Substitutions in a nanobody against Immunity protein 50

The surface covered by this nanobody comprised an acidic helical stretch near the target's N-terminus, a strand and loop bearing aromatic and glutamate side chains, and the C-terminal strand and tail. The target was Immunity protein 50 of a polymorphic toxin system from Betaproteobacteria.

Target sequence: MGVSTTLMTIDEDIHWHDSLILSVRITPEKDLIEMRLLYPEEWRSNSYAERTVIFENAYGYKEFEGPLEGSPTILSVAVVATHDRWSQLRIETNAGYREVFCVDAYLKAR

Starting nanobody (VHH): DVQLQASGGGSVQAGGSLRLSCVASQNISDSSSVGWYRQVPGSQRERVALINSYKIKYAGSVEGRFTISRDNAKNSIYLQMNNLKPEDSAVYYCRARYDGTYWGQGTQVTVSS

Predicted complex (target, then binder):
Amino acid sequence: MGVSTTLMTIDEDIHWHDSLILSVRITPEKDLIEMRLLYPEEWRSNSYAERTVIFENAYGYKEFEGPLEGSPTILSVAVVATHDRWSQLRIETNAGYREVFCVDAYLKAR
Amino acid sequence: DVQLQASGGGSVQAGGSLRLSCVASQNISDSSSVGWYRQVPGSQRERVALINSYKIKYAGSVEGRFTISRDNAKNSIYLQMNNLKPEDSAVYYCRARYDGTYWGQGTQVTVSS
């Protein structure tokens, strides 16, 4: 098996920039992390909707953020390392950053 | 599971055009992204074009010549490739990120001088 490429364009596959993180739900028995976002849907319409990002086969969710009034705003998401099927994601926010390891990440179907 | 079937590849002379199609086995309108990637032997797959729920992105080498589109009613994704060059020769793969990541099986594009 080669190095995972599943998330190689994750910062393009999901438009993270300017999304607000509303909540994070961790379901360990399913290796599942759900991040609810106020998500910008159409740049020309200033349309926002609640969407959920699913992190599959996920572990190691950590927040390295200071206090902030309101919800953090996502600035970018990068793959910082890969090992086997897992990618280490770094989610930059206006309050710091968050980290998660997962095999895949995608917007949950509505 | 979503299955993707890509078609439309073939051989064409430089300067020619081809249109690739990719049909999904179910509705994928809520995908986080859909796109086309290509690969030559010995290299990693590279993003050619993608649509996410916000914008369309192209590789710099194809911008202005290739157009990605989708028809949600037909569960289909297209790549219109104009002004083809020999360096565009590759296996082209469609991809959808829906409730997972799904790849088509690839379609060969060969561009002769």

All structures and binding outcomes here came from computation, and none from experiment. Numbering runs sequentially along each chain, without an antibody scheme. Each step was made on, and compared with, the best design so far, called the incumbent.

1. The substitution p.Tyr54Trp enlarged a CDR2 ring that lay against the target's His15, Pro40, Glu42 and Trp43. Its predicted effect was weaker binding. The variant could not be placed reliably on the target, so its contacts offered no explanation.

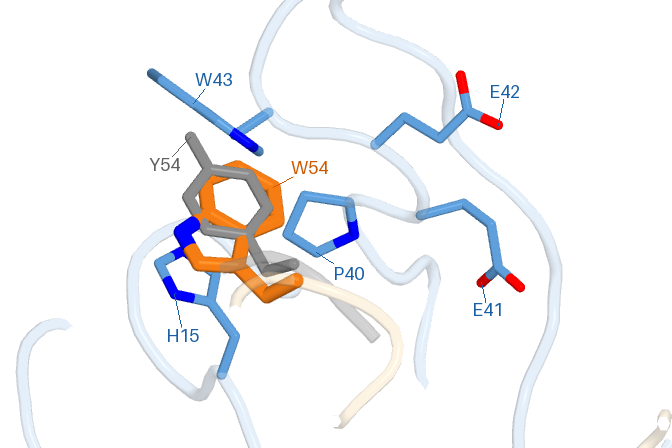
The p.Tyr54Trp site beside target His15, Pro40 and Trp43, with the old side chain gray, the new one orange and target residues blue. Dashes in these pictures mark polar contacts in a single prediction; only those that persist from model to model count as bonds in the text.

2. In CDR2, p.Ser53Pro replaced a serine hydrogen-bonded to target Tyr39. When evaluated, the change hurt predicted binding. No dependable pose emerged, but proline lacks both the hydroxyl and the backbone NH, and may also have strained the loop.

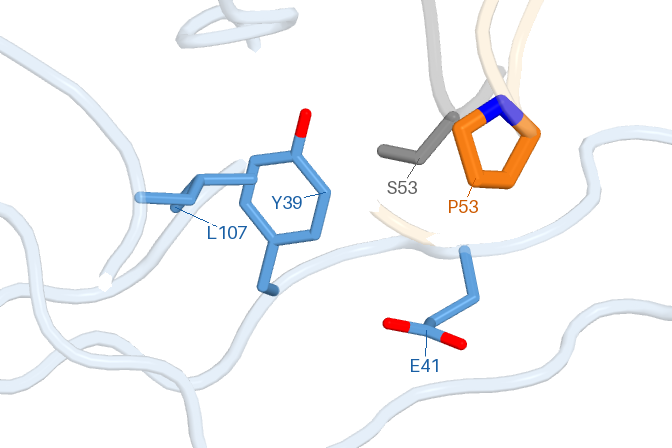
The p.Ser53Pro variant laid onto the incumbent's pose, near target Tyr39, Glu41 and Leu107.

3. The combination p.Asp30Asn/p.Ser53Gly/p.Lys57Arg spanned CDR1 and CDR2. Asp30 had formed a salt bridge with target Arg110 and contacted Arg51 and Ala109, while Ser53 bonded to target Tyr39 and Lys57 rested on target Glu12. With these changes, the binder was predicted to grip worse. Its placement was uncertain, and the lost charge, lost hydroxyl and bulkier arginine could not be judged separately.

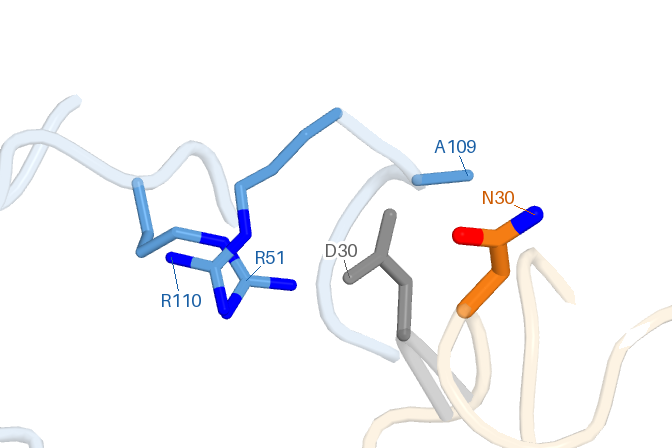
The p.Asp30Asn site, laid onto the incumbent's pose, with target Arg51, Ala109 and Arg110.

4. In CDR3, p.Tyr98Asp exchanged a ring resting on target Ala109 for a short carboxylate. Bearing this substitution, the binder was expected to bind less strongly. The pose was unresolved, though a charged group would plausibly make a poor cover for alanine's methyl.

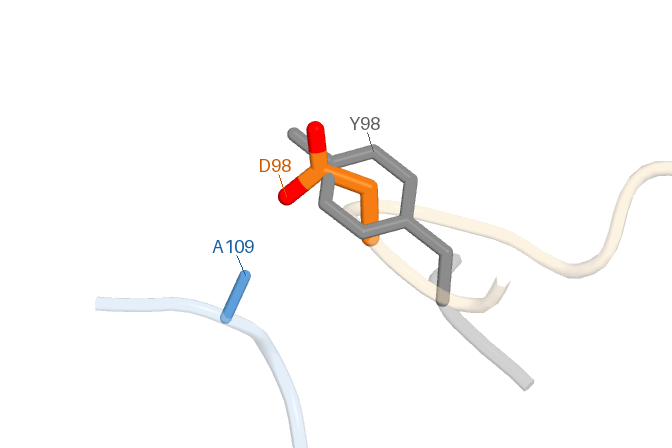
The p.Tyr98Asp site beside target Ala109.

5. The CDR2 substitution p.Leu50His altered a leucine that leaned on target Glu12. The computed result was weaker binding. No trustworthy complex was obtained; perhaps leucine fitted the nonpolar stem of that glutamate better than a flat, polar ring could.

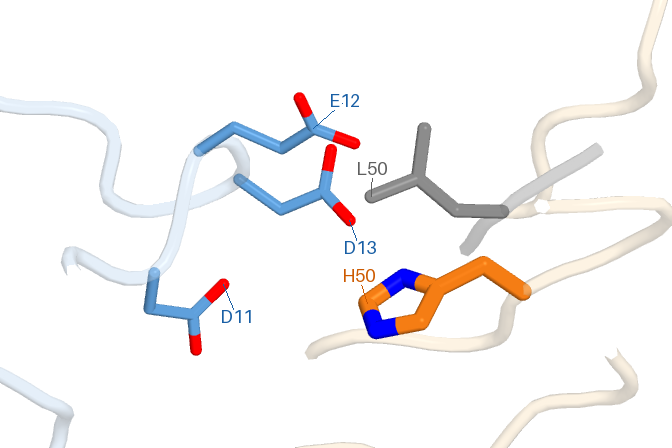
The p.Leu50His site with target Asp11, Glu12 and Asp13.

6. All three CDRs changed in p.Ser32Ala/p.Tyr54Ile/p.Tyr98Asp. On the target, Ser32 had touched Leu107, Tyr54 the patch around Pro40 and Trp43, and Tyr98 Ala109. On evaluation, the set hurt predicted binding and gave no clear pose. Asp98 had already been unfavorable alone, so little could be learned about its companions.

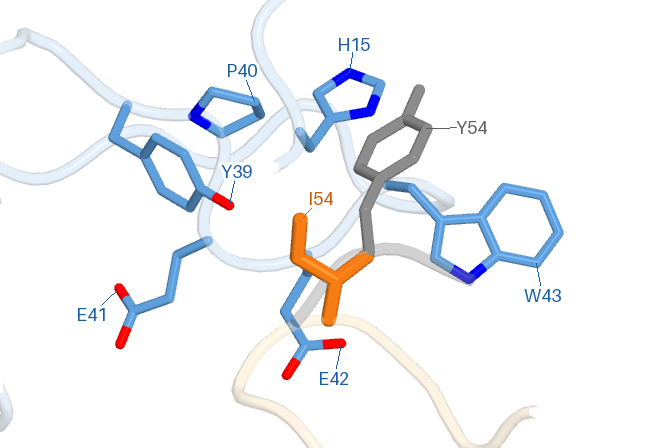
The p.Tyr54Ile site among target His15, Pro40, Glu42 and Trp43.

7. In p.Ser33Asn/p.Tyr98Phe/p.Thr101Asn, the outgoing serine and threonine had hydrogen-bonded to target Asp13 and Asp104 respectively, and the tyrosine had covered target Ala109. With this trio, the modelled grip was worse. Without a reliable pose, no single cause could be identified, and the starting design remained the incumbent.

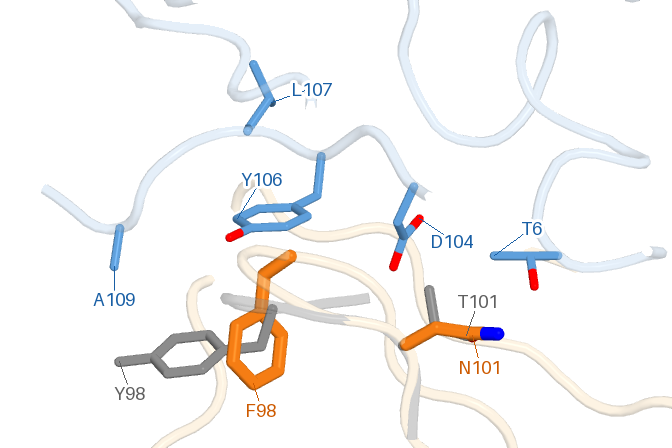
The p.Thr101Asn and p.Tyr98Phe sites, laid onto the incumbent's pose, near target Asp104, Tyr106 and Ala109.

8. The set p.Ser29Asp/p.Ser33Ala/p.Tyr54Trp changed two CDR1 serines and the CDR2 ring. Ser29 had no steady partner, Ser33 hydrogen-bonded to target Asp13, and Tyr54 lay on the patch around target Trp43. Bearing these substitutions, the binder was predicted to bind more strongly and became the incumbent. Asp29 formed a salt bridge with target Arg110, and Ala33 still touched Asp13 without the hydrogen bond. Trp54 kept the tyrosine's contacts, reached target Glu41 and bonded to the Pro40 backbone. Nearby, binder Ser31 gained a bond to target Arg51 and binder Asn52 one to the Asp13 backbone, while binder Asp30 lost contacts with Arg51 and Arg110. Since Trp54 alone had been unfavorable, its value may have depended on its companions, or they may have outweighed its cost.

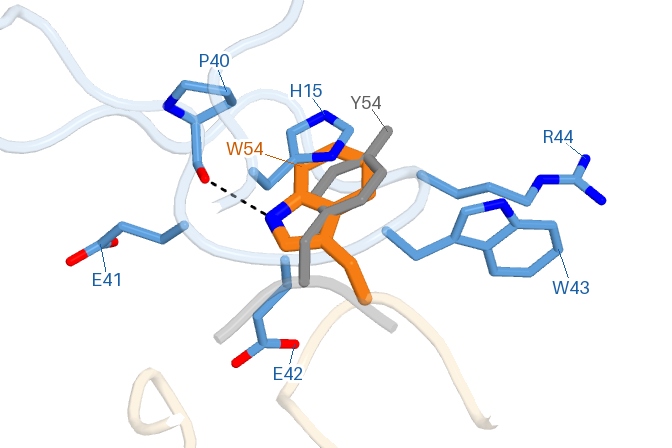
The p.Tyr54Trp site with target His15 and Pro40 through Arg44.

9. In CDR3, p.Arg97Lys replaced an arginine that formed salt bridges with target Asp13 and Asp104, bonded to the Thr6 and Ala105 backbones, and touched Ile10 and Tyr106. The predicted effect was stronger binding, and the substitution was kept. Lys97 retained the Asp104 bridge, the Ala105 bond and contact with Asp13, which binder Leu50 now also touched. A slimmer cation may have fitted this acidic site more easily, but the reduced contacts at position 97 did not themselves explain the gain.

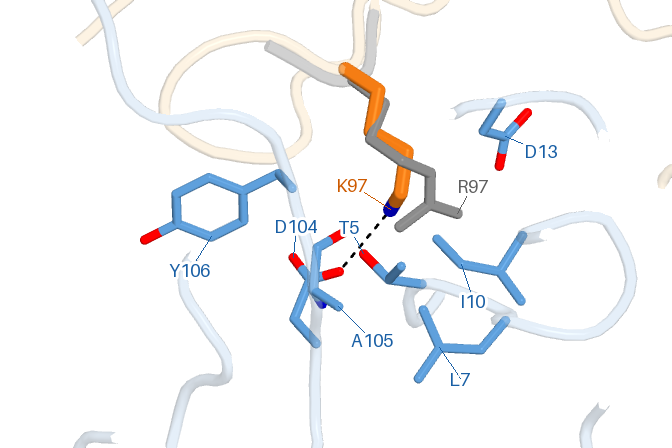
The p.Arg97Lys site among target Ile10, Asp13, Asp104 and Ala105.

10. The substitution p.Trp54Gly removed the side chain spanning target His15 and Pro40 through Trp43. When evaluated, it hurt predicted binding severely. No convincing pose remained, suggesting that this patch needed a broad side chain over it.

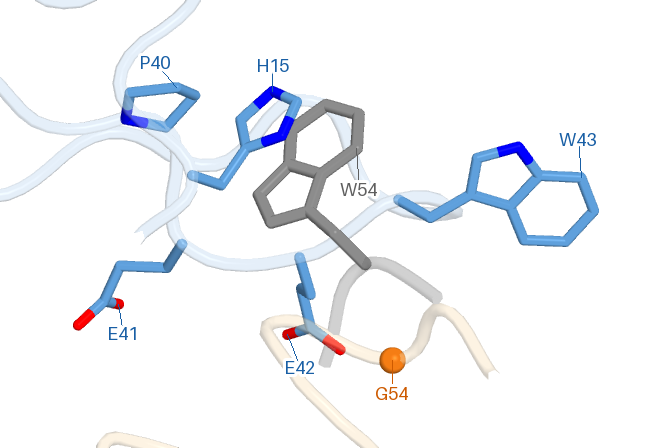
The p.Trp54Gly variant laid onto the incumbent's pose, with target His15, Pro40 and Trp43.

11. Next, p.Ser53Arg replaced a serine that by now touched target Glu42 and bonded to the backbones of Glu41 and Trp43. With arginine, the binder was predicted to grip about the same, and the incumbent stayed. Arg53 formed a salt bridge with Glu42 but sat near the like charge of target Arg110, and binder Trp54 lost its bond to target Pro40. The gains and costs probably cancelled.

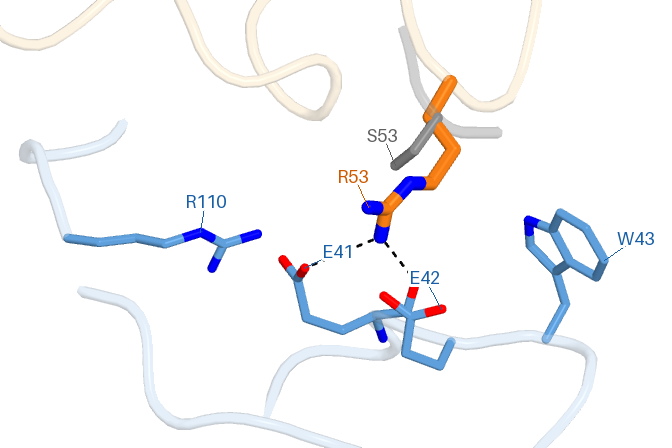
The p.Ser53Arg site with target Glu41, Glu42, Trp43 and Arg110.

12. In CDR3, p.Thr101His replaced a threonine hydrogen-bonded to target Asp104. Bearing histidine, the binder was expected to bind far less strongly. His101 bonded to both Asp104 and target Glu56, but among other shifts binder Arg95 traded its salt bridge with target Asp13 for one with Asp104. The larger ring may have disturbed the surrounding charge network despite its own good contacts.

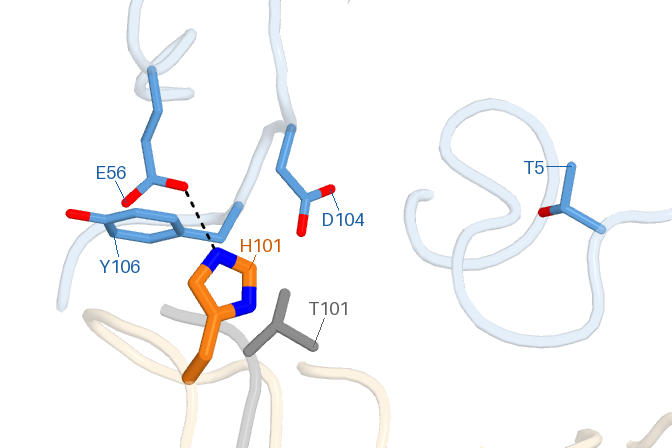
The p.Thr101His site with target Glu56, Asp104 and Tyr106.

13. The substitution p.Thr101Val kept the shape of that threonine but put a methyl in place of the hydroxyl facing target Asp104. Its expected effect was weaker binding. Val101 touched Asp104 without hydrogen-bonding to it, and this closely matched comparison suggested that the hydroxyl mattered.

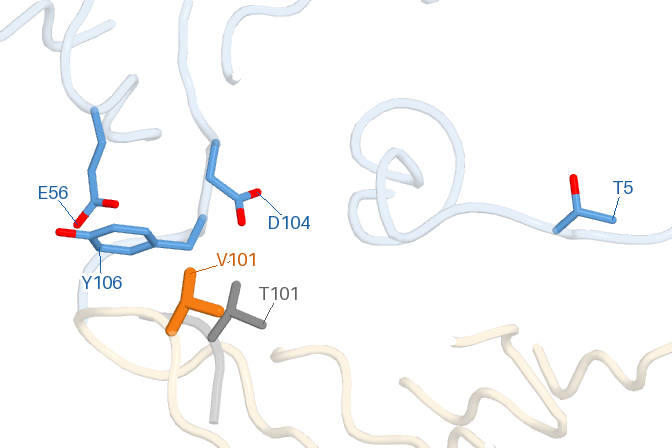
The p.Thr101Val site near target Thr5, Asp104 and Tyr106.

14. At the same position, p.Thr101Ile put a longer branched hydrocarbon in place of the hydrogen-bond partner of target Asp104. Evaluation indicated that it hurt predicted binding. Ile101 lay against Asp104 and target Tyr106, but the added contact apparently did not repay the lost bond to a carboxylate.

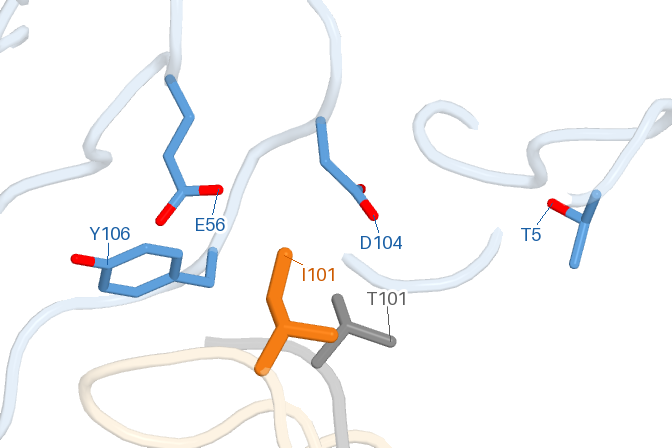
The p.Thr101Ile site beside target Asp104 and Tyr106.

15. The substitution p.Tyr98Leu exchanged the CDR3 ring on target Ala109 for an aliphatic side chain. With leucine, the modelled grip was far worse. Leu98 only grazed target Tyr106, Leu107 and Ala109, and neighboring binder Asp99 lost its backbone bond to Leu107. Hydrophobicity alone seemed insufficient without tyrosine's reach and shape.

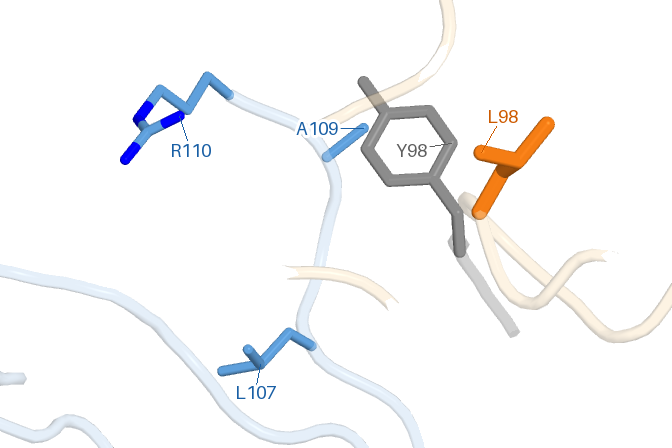
The p.Tyr98Leu site with target Leu107, Ala109 and Arg110.

16. In CDR3, p.Asp99Asn neutralized a residue that touched target Ala109 and bonded to the backbones of Leu107 and Ala109. Bearing the amide, the binder was predicted to bind more strongly and became the incumbent. Asn99 kept the Ala109 contacts, though not the Leu107 bond. Framework Tyr37 gained contacts with target Met8 and Thr9, while salt bridges from binder Asp29 to target Arg51 and binder Lys57 to target Glu12 disappeared. Shedding a negative charge while keeping a hydrogen bond may have suited this largely acidic surface.

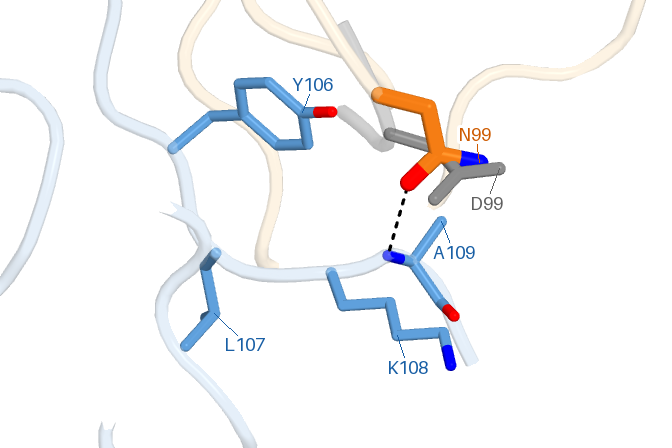
The p.Asp99Asn site along target Tyr106 through Ala109.

17. The set p.Ala33Ser/p.Tyr98Gly/p.Asn99Ser changed the alanine against target Asp13 and both CDR3 residues against target Ala109. The predicted effect was much weaker binding. Ser33 regained its hydrogen bond to Asp13, but Gly98 and Ser99 scarcely reached the target, and binder Arg95 and Lys97 lost their bonds to the target's Thr6 backbone. Releasing Ala109 was a plausible cause, although this step isolated no substitution.

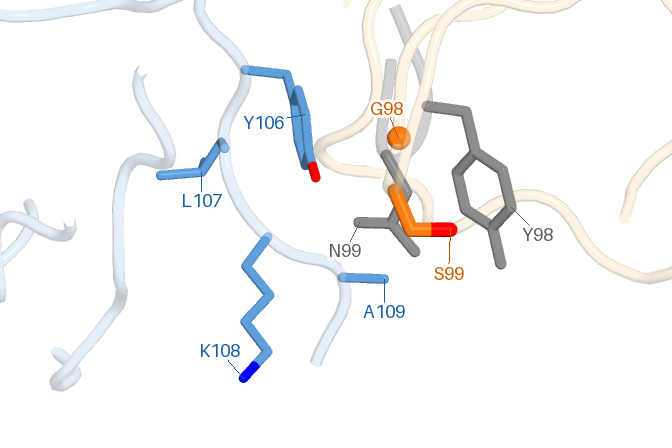
The p.Asn99Ser and p.Tyr98Gly sites along target Tyr106 through Ala109.

18. The substitution p.Asn99Met replaced the amide bonded to the backbone of target Ala109. When evaluated, it hurt predicted binding badly. Met99 still touched Ala109 but made no hydrogen bond, and framework Tyr37 and Trp103 lost packing against target Thr9 and Thr5 respectively. The site appeared to prefer a short polar group able to reach that backbone.

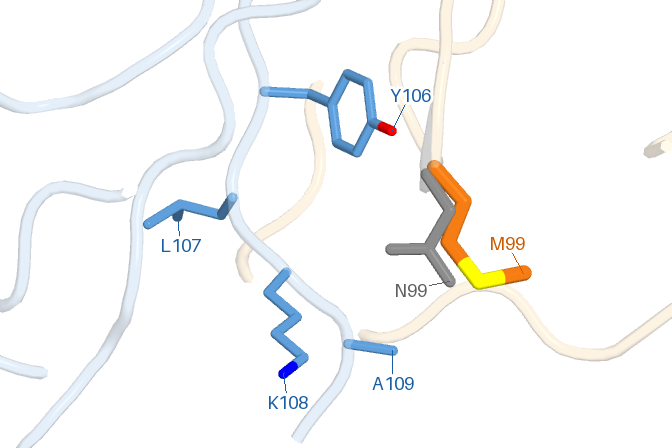
The p.Asn99Met site near target Leu107, Lys108 and Ala109.

19. In CDR3, p.Gly100Pro replaced a glycine in only glancing contact with target Asp104 and Tyr106. With proline, the binder was predicted to grip far worse and could not be positioned with confidence. Proline's restricted backbone may have prevented the loop shape that presented the neighboring residues to the target.

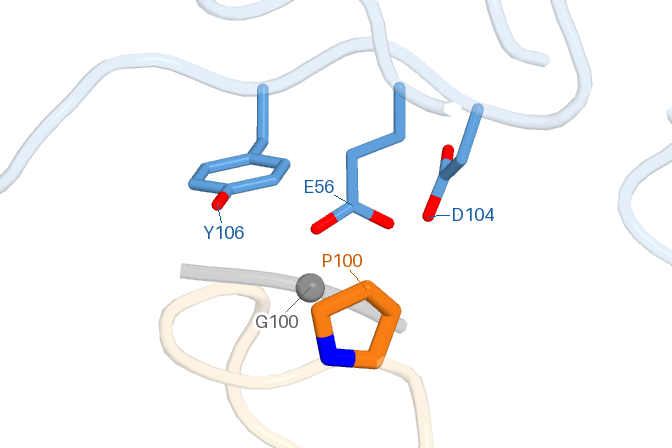
The p.Gly100Pro site with target Glu56, Asp104 and Tyr106.

The best design overall came from step 16 and carried p.Ser29Asp/p.Ser33Ala/p.Tyr54Trp/p.Arg97Lys/p.Asp99Asn. It was predicted to bind far better than the starting nanobody, with a confidently modelled interface.

Final sequence: DVQLQASGGGSVQAGGSLRLSCVASQNIDDSSAVGWYRQVPGSQRERVALINSWKIKYAGSVEGRFTISRDNAKNSIYLQMNNLKPEDSAVYYCRAKYNGTYWGQGTQVTVSS

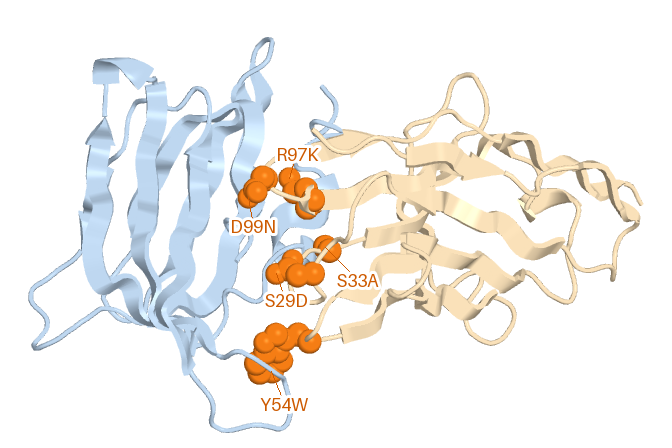
The whole final complex, with the target pale blue, the binder pale orange and side chains that differ from the start as orange spheres.

Taken together, the predictions favored positive binder residues over the target's acidic center: Arg47 at Glu12, Arg95 at Asp13, and lysine in preference to arginine at 97, between Asp13 and Asp104. Framework Tyr37 and Trp103 covered the adjoining N-terminal stretch. Binder position 54 favored a large aromatic over target His15 and Pro40 through Trp43, although tryptophan was part of a gain only alongside Asp29 and Ala33. Along the target's C-terminal segment, the preferred CDR3 had tyrosine at 98, a neutral hydrogen-bonding amide at 99, glycine at 100 and threonine's compact hydroxyl-bearing side chain at 101.

The predictions argued against proline at binder positions 53 and 100, histidine at 50, removing the ring at 54 or 98, methionine at 99, and bulkier or nonpolar groups at 101. They also gave no reward for an extra salt bridge beside a like charge, or for an extra hydrogen bond that came with a rearranged charge network.